The target is a bacterial cyclase, or possibly one domain of it: MTTLHIEHAISDFDRWLTAFQRFADARAQAGVRDHRVQRPVDDPNYVVIDLDFDTVDDAERFLGFLQTRVWSSPQNAPALVGTPQTKILQSAPTR

The starting binder is an antibody Fv: VH: QITLKESGPTLVKPTQTLTLTCTFSGFDPSITFVIDSWIRQPPGKALEWLASILASGAKVYNPSLKSRLTVTKDTSKNQVVLTMTNMDPVDTATYYCARFDSPESVYWGQGTLVTVSS VL: DIQMTQSPSSLSTSVGDRVTITCRASQDVINFLAWYQQKPGKAPKLLIYDADSLQSGVASRFSGSGSGTDFTFTISSLQPEDVATYFCQQYFSLHLTFGQGTKLEIK

The predicted pose of the binder on its target:
């Protein structure tokens, strides 16, 4: 399992959430199996998003889509503050 | 100013491998997220996307042509290279490279006509 | 792949006329749609992005509208220099697809 980890500051969570929900079909078409959205306990103007994929290639392709089509557009990312930080993660054995 | 220039052979024979190079110049180095694409246009027909390569090195291919295509990127030379195997006369087209930074920042090369003929 | 169906395939009309070209996507592309102009022997030129946003340096007689699957491109008053082929392109998917084009001519 591959996870695309994304975190960045936001101007407003409700605006961010509205934009995030607009892309539900885009996530499904990209192969996102599940998502998690979290906020720091001590910072309401920040989001942490994890998106799960079957492969690293699918995660990298969706990251490219976000970078060039979504995060670069104030119309498509109205609540984005600053530059998102990202990592593509794979499961690490813990046993 | 940003420019893209396609280079490579303009005439190939059937079954040969085509290699095209796109050379980029004049970029803003602060723009780190781009998608570089190869797109062709047969004479009088629609544009057809062939392949893309992301800044990360991730590659995307047109599924109908995937077995014949390879795209690579050499950031030290500012080049993206397309290889297409087993060329056929139906592959005669103008081949373009393009760079997509954002919806409003799209850059195209001038194109190169590749004729596949005996 | 997302199929783009463009109509009409060709159009012949007079200077000053209003031109309308439509593009239909086989699935929802939200607003990730561009309109291009292409003249013979030239690379495509971006006119409209995100369905309805006019590219910098493009004349205001060009406009776009629509969202989802149905999109419209309009030239409010055709000029002689607008003779070209026009096509839509979706970029909702990394698998880019293009309309087949509309060849625009002046009578």

All structures and binding effects described here come from computation rather than experiment. Binder residues carry H: or L: for the heavy or light chain, target residues have no prefix, and numbering is sequential along each chain.

The site comprises two helical stretches, R22 to Q29 and E60 to R69, and loop residues from S72 to N76. At the start, the heavy chain rests against E60, R61, Q67 and T68. The light chain covers F23, A26, Q29, F65, R69 and N76, and also reaches R61. Each mutant is made from, and compared with, the parent sequence, meaning the best design so far.

## Mutant 1: H:P103T/L:F92M

With H:P103T/L:F92M, predicted binding moves sharply downward. In the parent, H:P103 in CDR-H3 grazes T68, R69 and S72, while L:F92 in CDR-L3 lies against A26 and Q29. The mutant cannot be placed reliably on the target. Losing a rigid proline or an aromatic ring could each be costly, but their effects cannot be separated here.

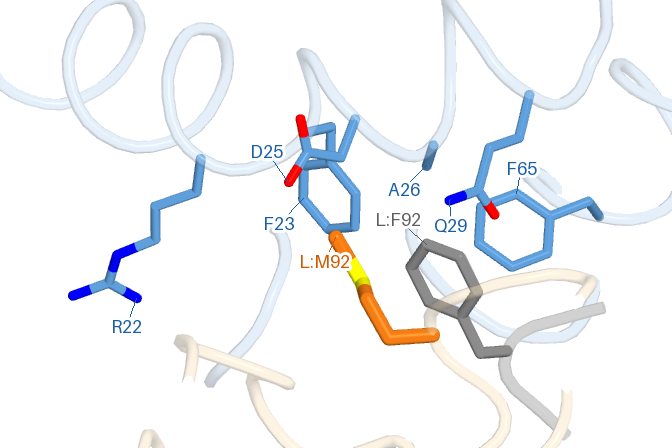
L:F92M near D25, A26 and Q29, with the old side chain gray, the new one orange and target residues blue. In every panel, a dashed line is a polar contact in that particular model; the text follows the consensus of the predictions, so the two can differ.

## Mutant 2: H:F100E

The H:F100E substitution greatly enhances predicted affinity. The phenylalanine in CDR-H3 only brushes T68, whereas glutamate packs against T68 and R69 and forms a salt bridge with R69. Elsewhere, the H:F33 backbone gains a hydrogen bond to T68, and L:F32 reaches V70. The likely explanation is that an underused ring gives way to a negative charge that complements the arginine. This mutant becomes the parent sequence.

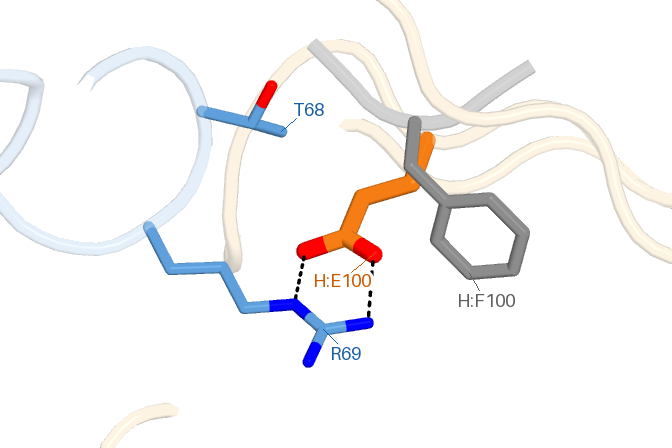
H:F100E beside target T68 and R69.

## Mutant 3: H:E100M/L:F92V

Judged against the parent sequence, H:E100M/L:F92V confers much weaker predicted binding. Methionine still lies against R69 but has no charge for a salt bridge. The small valine makes only glancing contacts where L:F92 covers D25, A26 and Q29. Hydrogen bonds from H:F33 to T68 and from L:Q27 to Q29 also disappear, so both chains may contribute to the decline.

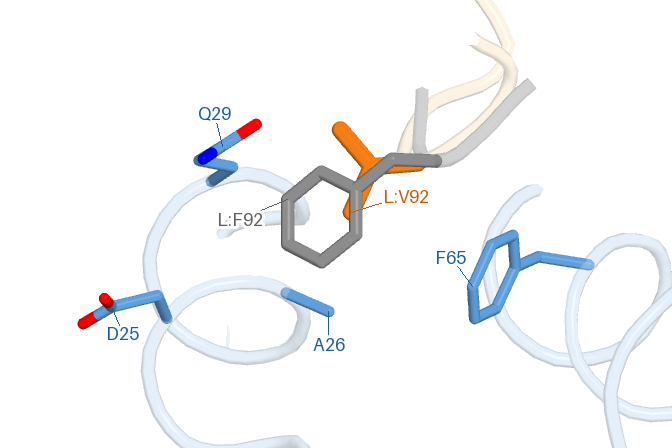
L:F92V with target D25, A26, Q29 and F65.

## Mutant 4: H:E100N/L:Y91T

The pair H:E100N/L:Y91T weakens predicted affinity. Asparagine, shorter than glutamate and neutral, hardly reaches T68 or R69. In CDR-L3, threonine preserves the packing and backbone hydrogen bond that L:Y91 makes with R69, although nearby L:S93 loses its own bond to that arginine. The missing salt bridge is a plausible cause, but the threonine may share responsibility.

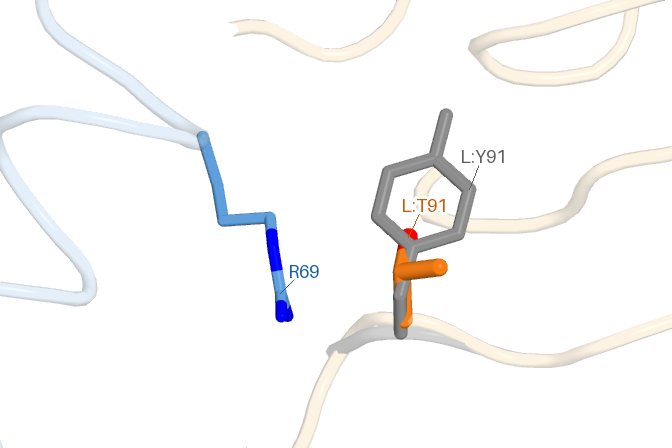
L:Y91T next to target R69.

## Mutant 5: H:S56T/L:L94D

The H:S56T/L:L94D mutant is expected to bind far less tightly than the parent. In CDR-H2, threonine turns a faint contact with E60 into packing against E60 and L63, plus a hydrogen bond to the E60 backbone. In CDR-L3, aspartate replaces leucine's packing against R61 with a salt bridge. Meanwhile, the H:K59 backbone loses its bond to R61, and L:I30 leaves R22. New polar contacts do not necessarily repay the loss of existing ones.

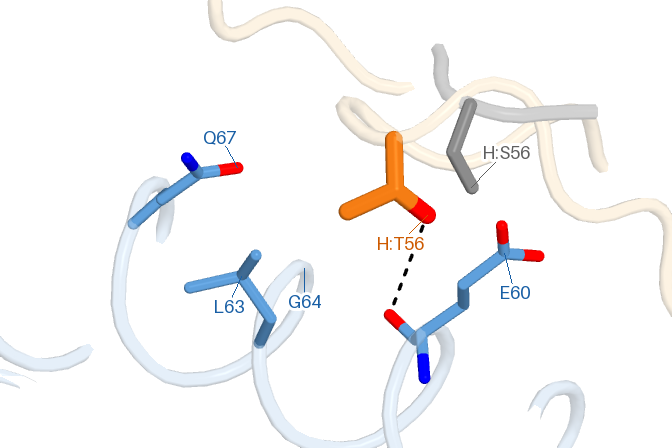
H:S56T among target E60, L63, G64 and Q67.

## Mutant 6: L:D50Y/L:Y91R

For L:D50Y/L:Y91R, the direction of predicted binding is downward. Tyrosine in CDR-L2 keeps the hydrogen bond to S73, adds others to N76 and the R69 backbone, and packs along the target loop. Arginine retains the contacts of L:Y91 but sets a positive charge beside R69. That repulsion may outweigh the added contacts, though neither mutation is tested alone.

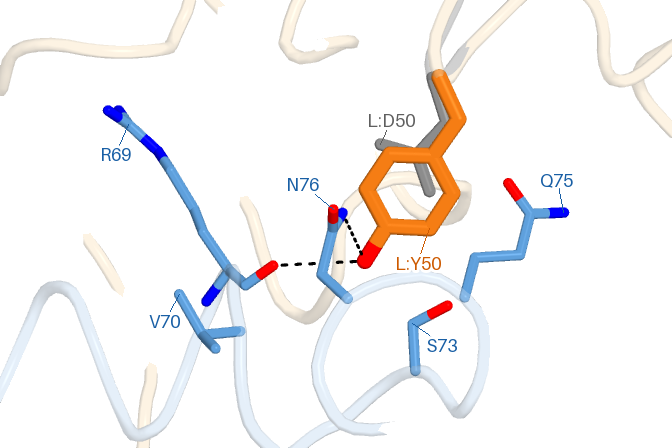
L:D50Y with target R69, S73, Q75 and N76.

## Mutant 7: H:L54D/H:E100F

The H:L54D/H:E100F substitutions greatly reduce predicted affinity, and no dependable binding pose emerges. Restoring phenylalanine undoes the favorable change of mutant 2 and removes the charge paired with R69. In CDR-H2, aspartate replaces a leucine that rests against R61 and G64, but whether this adds a penalty is unknown.

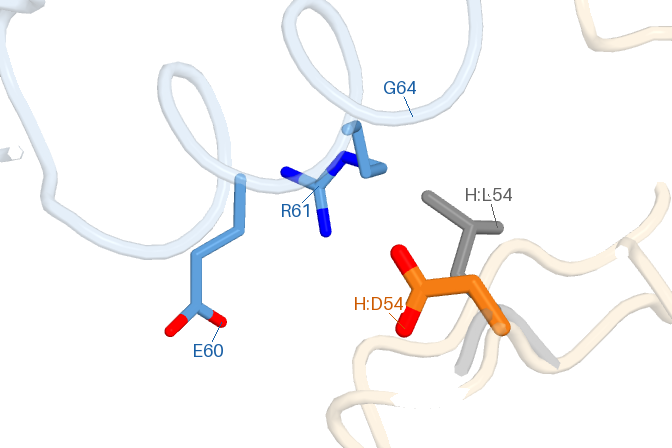
H:L54D, overlaid on the parent's pose, near target E60, R61 and G64.

## Mutant 8: H:P103K/L:L94D

Compared with the parent, H:P103K/L:L94D gives greatly diminished binding in the model. H:P103 packs against R69 in the current parent, while lysine finds no stable partner. CDR-H3 gains contacts with S72, but H:E100 slips off T68. As in mutant 5, L:D94 forms a salt bridge with R61 while the H:K59 backbone bond is lost. The repetition suggests that this aspartate disturbs how R61 is held.

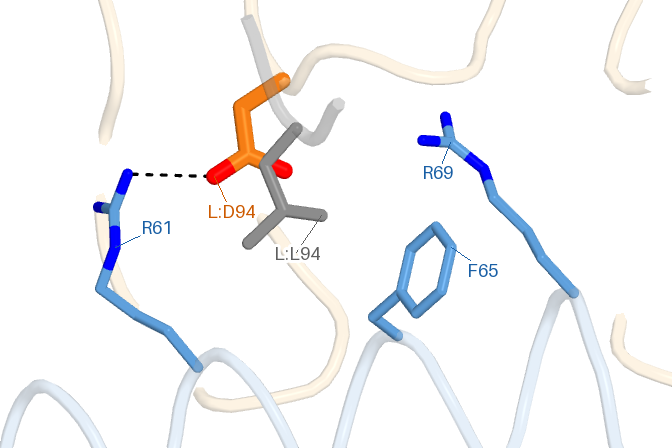
L:L94D with target R61, F65 and R69.

## Mutant 9: H:E100K

On its own, H:E100K severely weakens predicted affinity. The glutamate that pairs with R69 becomes a positively charged lysine, and the model no longer settles on a convincing complex. Repulsion in place of attraction is the natural inference, in keeping with a preference for an acid here.

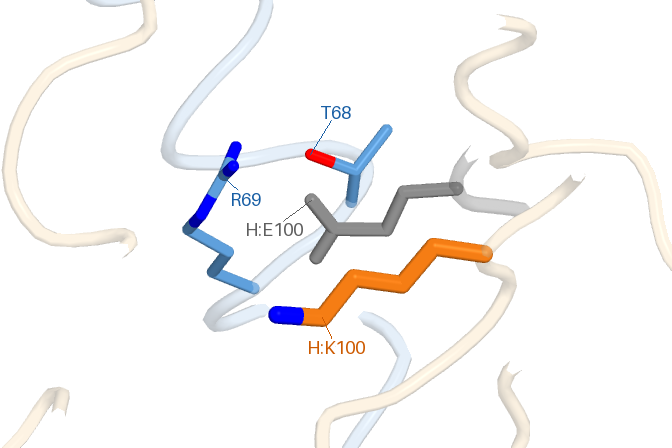
H:E100K beside target T68 and R69.

## Mutant 10: L:N31Q

The L:N31Q mutant is expected to bind about as well as the parent. L:N31 in CDR-L1 hydrogen-bonds to N76. The longer glutamine keeps that bond, packs against Q75 and bonds to its backbone. These additions bring no clear benefit, perhaps because a more flexible side chain costs more to immobilize. The parent keeps asparagine.

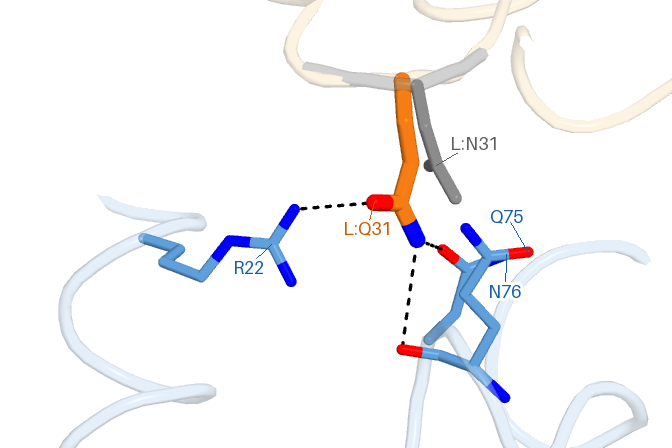
L:N31Q near target R22, Q75 and N76.

## Mutant 11: H:A58Y/L:N31H

With H:A58Y/L:N31H, computed binding falls steeply. Tyrosine in CDR-H2 presses against E60 and R61, which alanine only skims. Histidine keeps the hydrogen bond to N76 and adds packing against F23. However, R61 loses its contacts with H:L54 and the H:K59 backbone, and T68 loses its bond to H:F33. The bulky tyrosine may be displacing its neighbors from the helix.

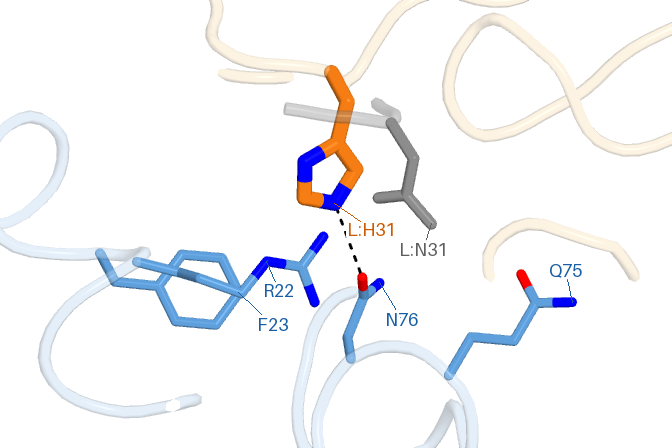
L:N31H with target R22, F23, Q75 and N76.

## Mutant 12: H:I35H/H:P103Q

The H:I35H/H:P103Q substitutions strongly reduce computed affinity. In the parent, H:I35 in CDR-H1 sits against T68 and H:P103 against R69. Both become polar, and the mutant's placement is too uncertain to read contacts from. Nonpolar packing here may matter, as may the constraint proline puts on its loop.

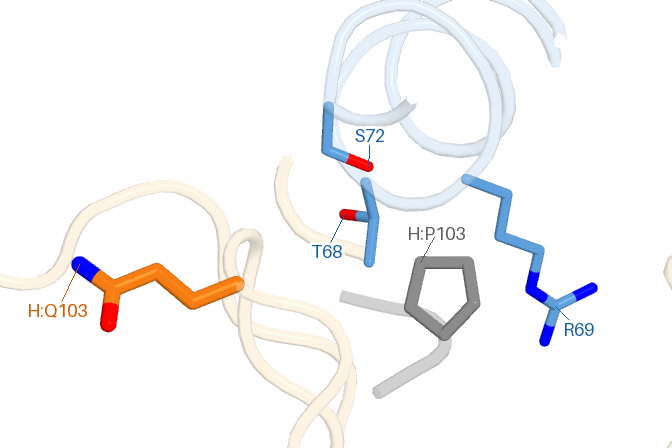
H:P103Q, overlaid on the parent's pose, near target T68, R69 and S72.

## Mutant 13: H:A58Y/L:F92Y

Judged against the parent sequence, H:A58Y/L:F92Y confers far poorer predicted binding. H:Y58 reaches D57 and E60, and the H:K59 backbone again loses R61. L:Y92 hydrogen-bonds to the A26 backbone but packs only against A26, giving up phenylalanine's contact with D25 and Q29. Both mutants carrying H:A58Y fare badly, which casts suspicion on it without isolating it.

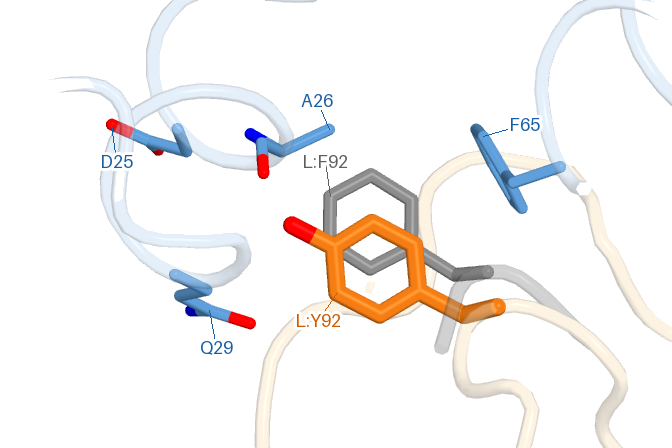
L:F92Y with target D25, A26, Q29 and F65.

## Mutant 14: L:F32N/L:D52G

The pair L:F32N/L:D52G sharply weakens predicted affinity. L:F32 in CDR-L1 lies against F23, F65, R69, V70 and N76, whereas L:D52 in CDR-L2 scarcely meets Q75. The mutant yields no trustworthy pose. A small polar asparagine probably suits this largely hydrophobic patch poorly, though glycine could also loosen CDR-L2.

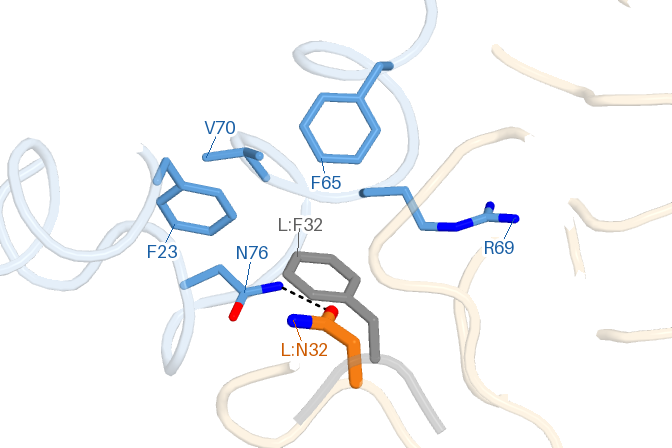
L:F32N among target F23, F65, R69, V70 and N76.

## Mutant 15: H:F33H/H:V34Y

The H:F33H/H:V34Y mutant is expected to bind more tightly than the parent. In CDR-H1, histidine maintains phenylalanine's packing against Q67, but the backbone hydrogen bond to T68 is absent. Tyrosine, like the valine before it, only grazes T68. The contacts do not explain the gain, and neither mutation can be credited alone. Both enter the parent sequence.

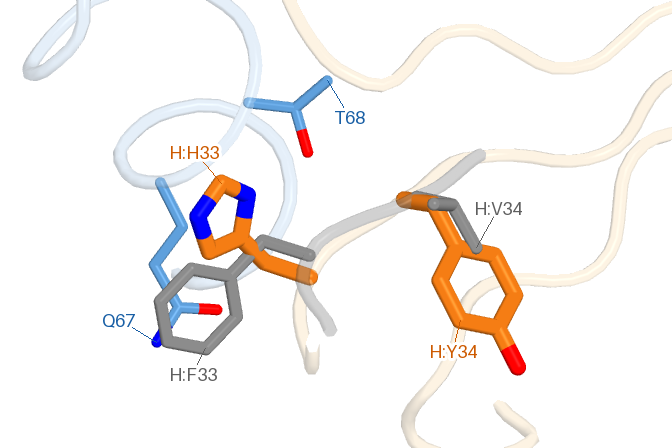
H:F33H/H:V34Y beside target Q67 and T68.

## Mutant 16: H:I35W/H:E100Q

For H:I35W/H:E100Q, predicted binding moves downward. Where isoleucine contacts only T68, tryptophan spreads over G64, F65, T68 and R69, with hydrogen bonds to T68 and the G64 backbone. Glutamine, similar in shape to glutamate but uncharged, holds no lasting contact with the target. The broader packing apparently cannot make up for the lost salt bridge.

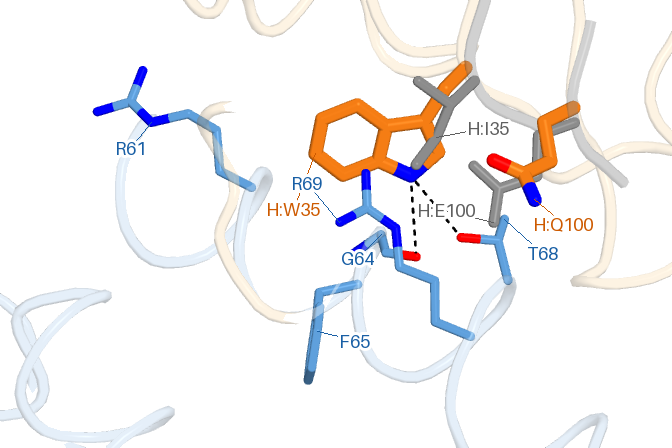
H:I35W/H:E100Q with target G64, F65, T68 and R69.

## Mutant 17: H:D101E/L:F32L

The H:D101E/L:F32L substitutions enhance predicted affinity. In CDR-H3, either acid makes only slight contact with T68. Leucine keeps the packing against F23 and F65 while giving up R69, V70 and N76. Read alongside mutant 14, this suggests that hydrophobic character matters more here than an aromatic ring. The contacts do not reveal which mutation brings the improvement, and both are carried forward.

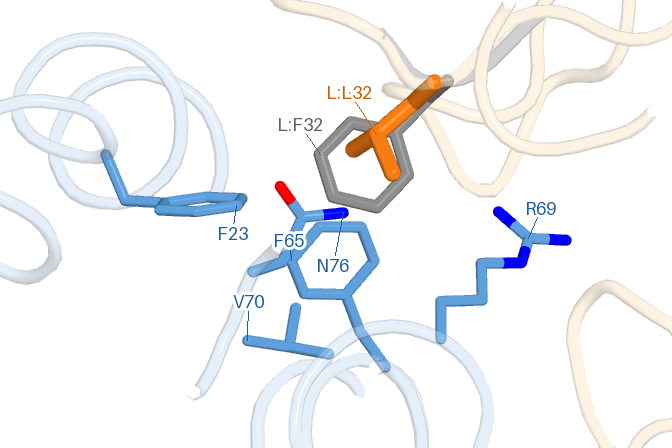
L:F32L among target F23, F65, R69, V70 and N76.

## Mutant 18: H:K59W

Judged against the parent sequence, H:K59W leaves predicted binding essentially unchanged. This CDR-H2 position hydrogen-bonds to R61 through its backbone, and does so with either residue. That probably explains why such a different side chain is tolerated. Lysine is retained.

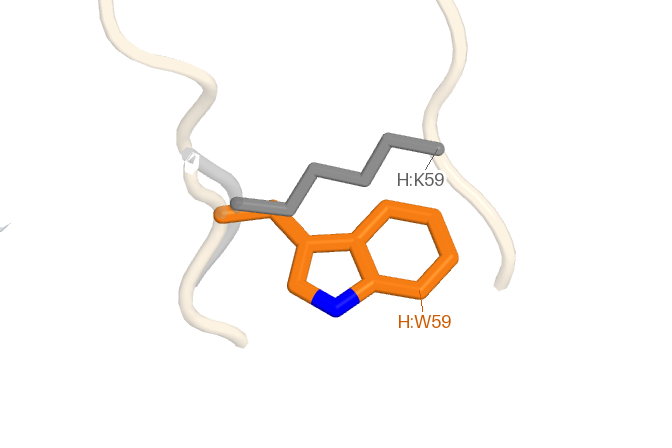
H:K59W, with no target residue near enough to be drawn.

## The final design

The best design overall is mutant 17: VH: QITLKESGPTLVKPTQTLTLTCTFSGFDPSITHYIDSWIRQPPGKALEWLASILASGAKVYNPSLKSRLTVTKDTSKNQVVLTMTNMDPVDTATYYCAREESPESVYWGQGTLVTVSS VL: DIQMTQSPSSLSTSVGDRVTITCRASQDVINLLAWYQQKPGKAPKLLIYDADSLQSGVASRFSGSGSGTDFTFTISSLQPEDVATYFCQQYFSLHLTFGQGTKLEIK

It carries H:F33H/H:V34Y/H:F100E/H:D101E/L:F32L and is predicted to bind far better than the starting Fv, with a confidently modelled interface.

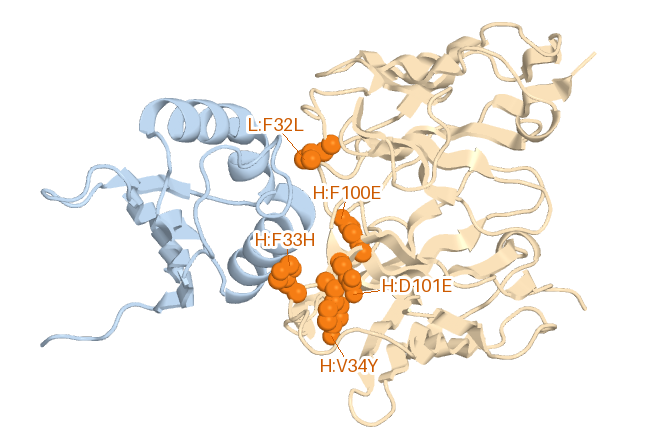
The final complex, with the target pale blue, the binder pale orange and side chains that differ from the start as orange spheres.

## What this target wants from a binder

Above all, the predictions favor glutamate at H:100, forming a salt bridge with R69. This is the only gain traced to a single mutation, and every mutant that replaces the glutamate does worse. Around it, H:P103 and L:Y91 pack against R69, the L:Y91 and L:S93 backbones hydrogen-bond to it, and H:I35 covers T68.

The favored designs also offer hydrophobic side chains to the neighboring patch, with L:L32 against F23 and F65, L:I30 against R22 and F23, and L:F92 over D25 and A26. Unlike R69, R61 is held without a salt bridge, by H:L54, H:V60, L:L94 and the H:K59 backbone. Small polar residues at L:31, L:50, L:52 and L:53 hydrogen-bond to the loop at S73, Q75 and N76. H:H33, against Q67, is supported only together with H:Y34, as is L:L32 with H:E101.

The predictions argue most directly against lysine or phenylalanine at H:100. Paired mutations add more tentative warnings against aspartate at L:94, tyrosine at H:58, arginine at L:91, asparagine at L:32, and replacing H:P103 or L:F92. Overall, they favor preserving the arrangement around R61 and R69 over simply adding contacts.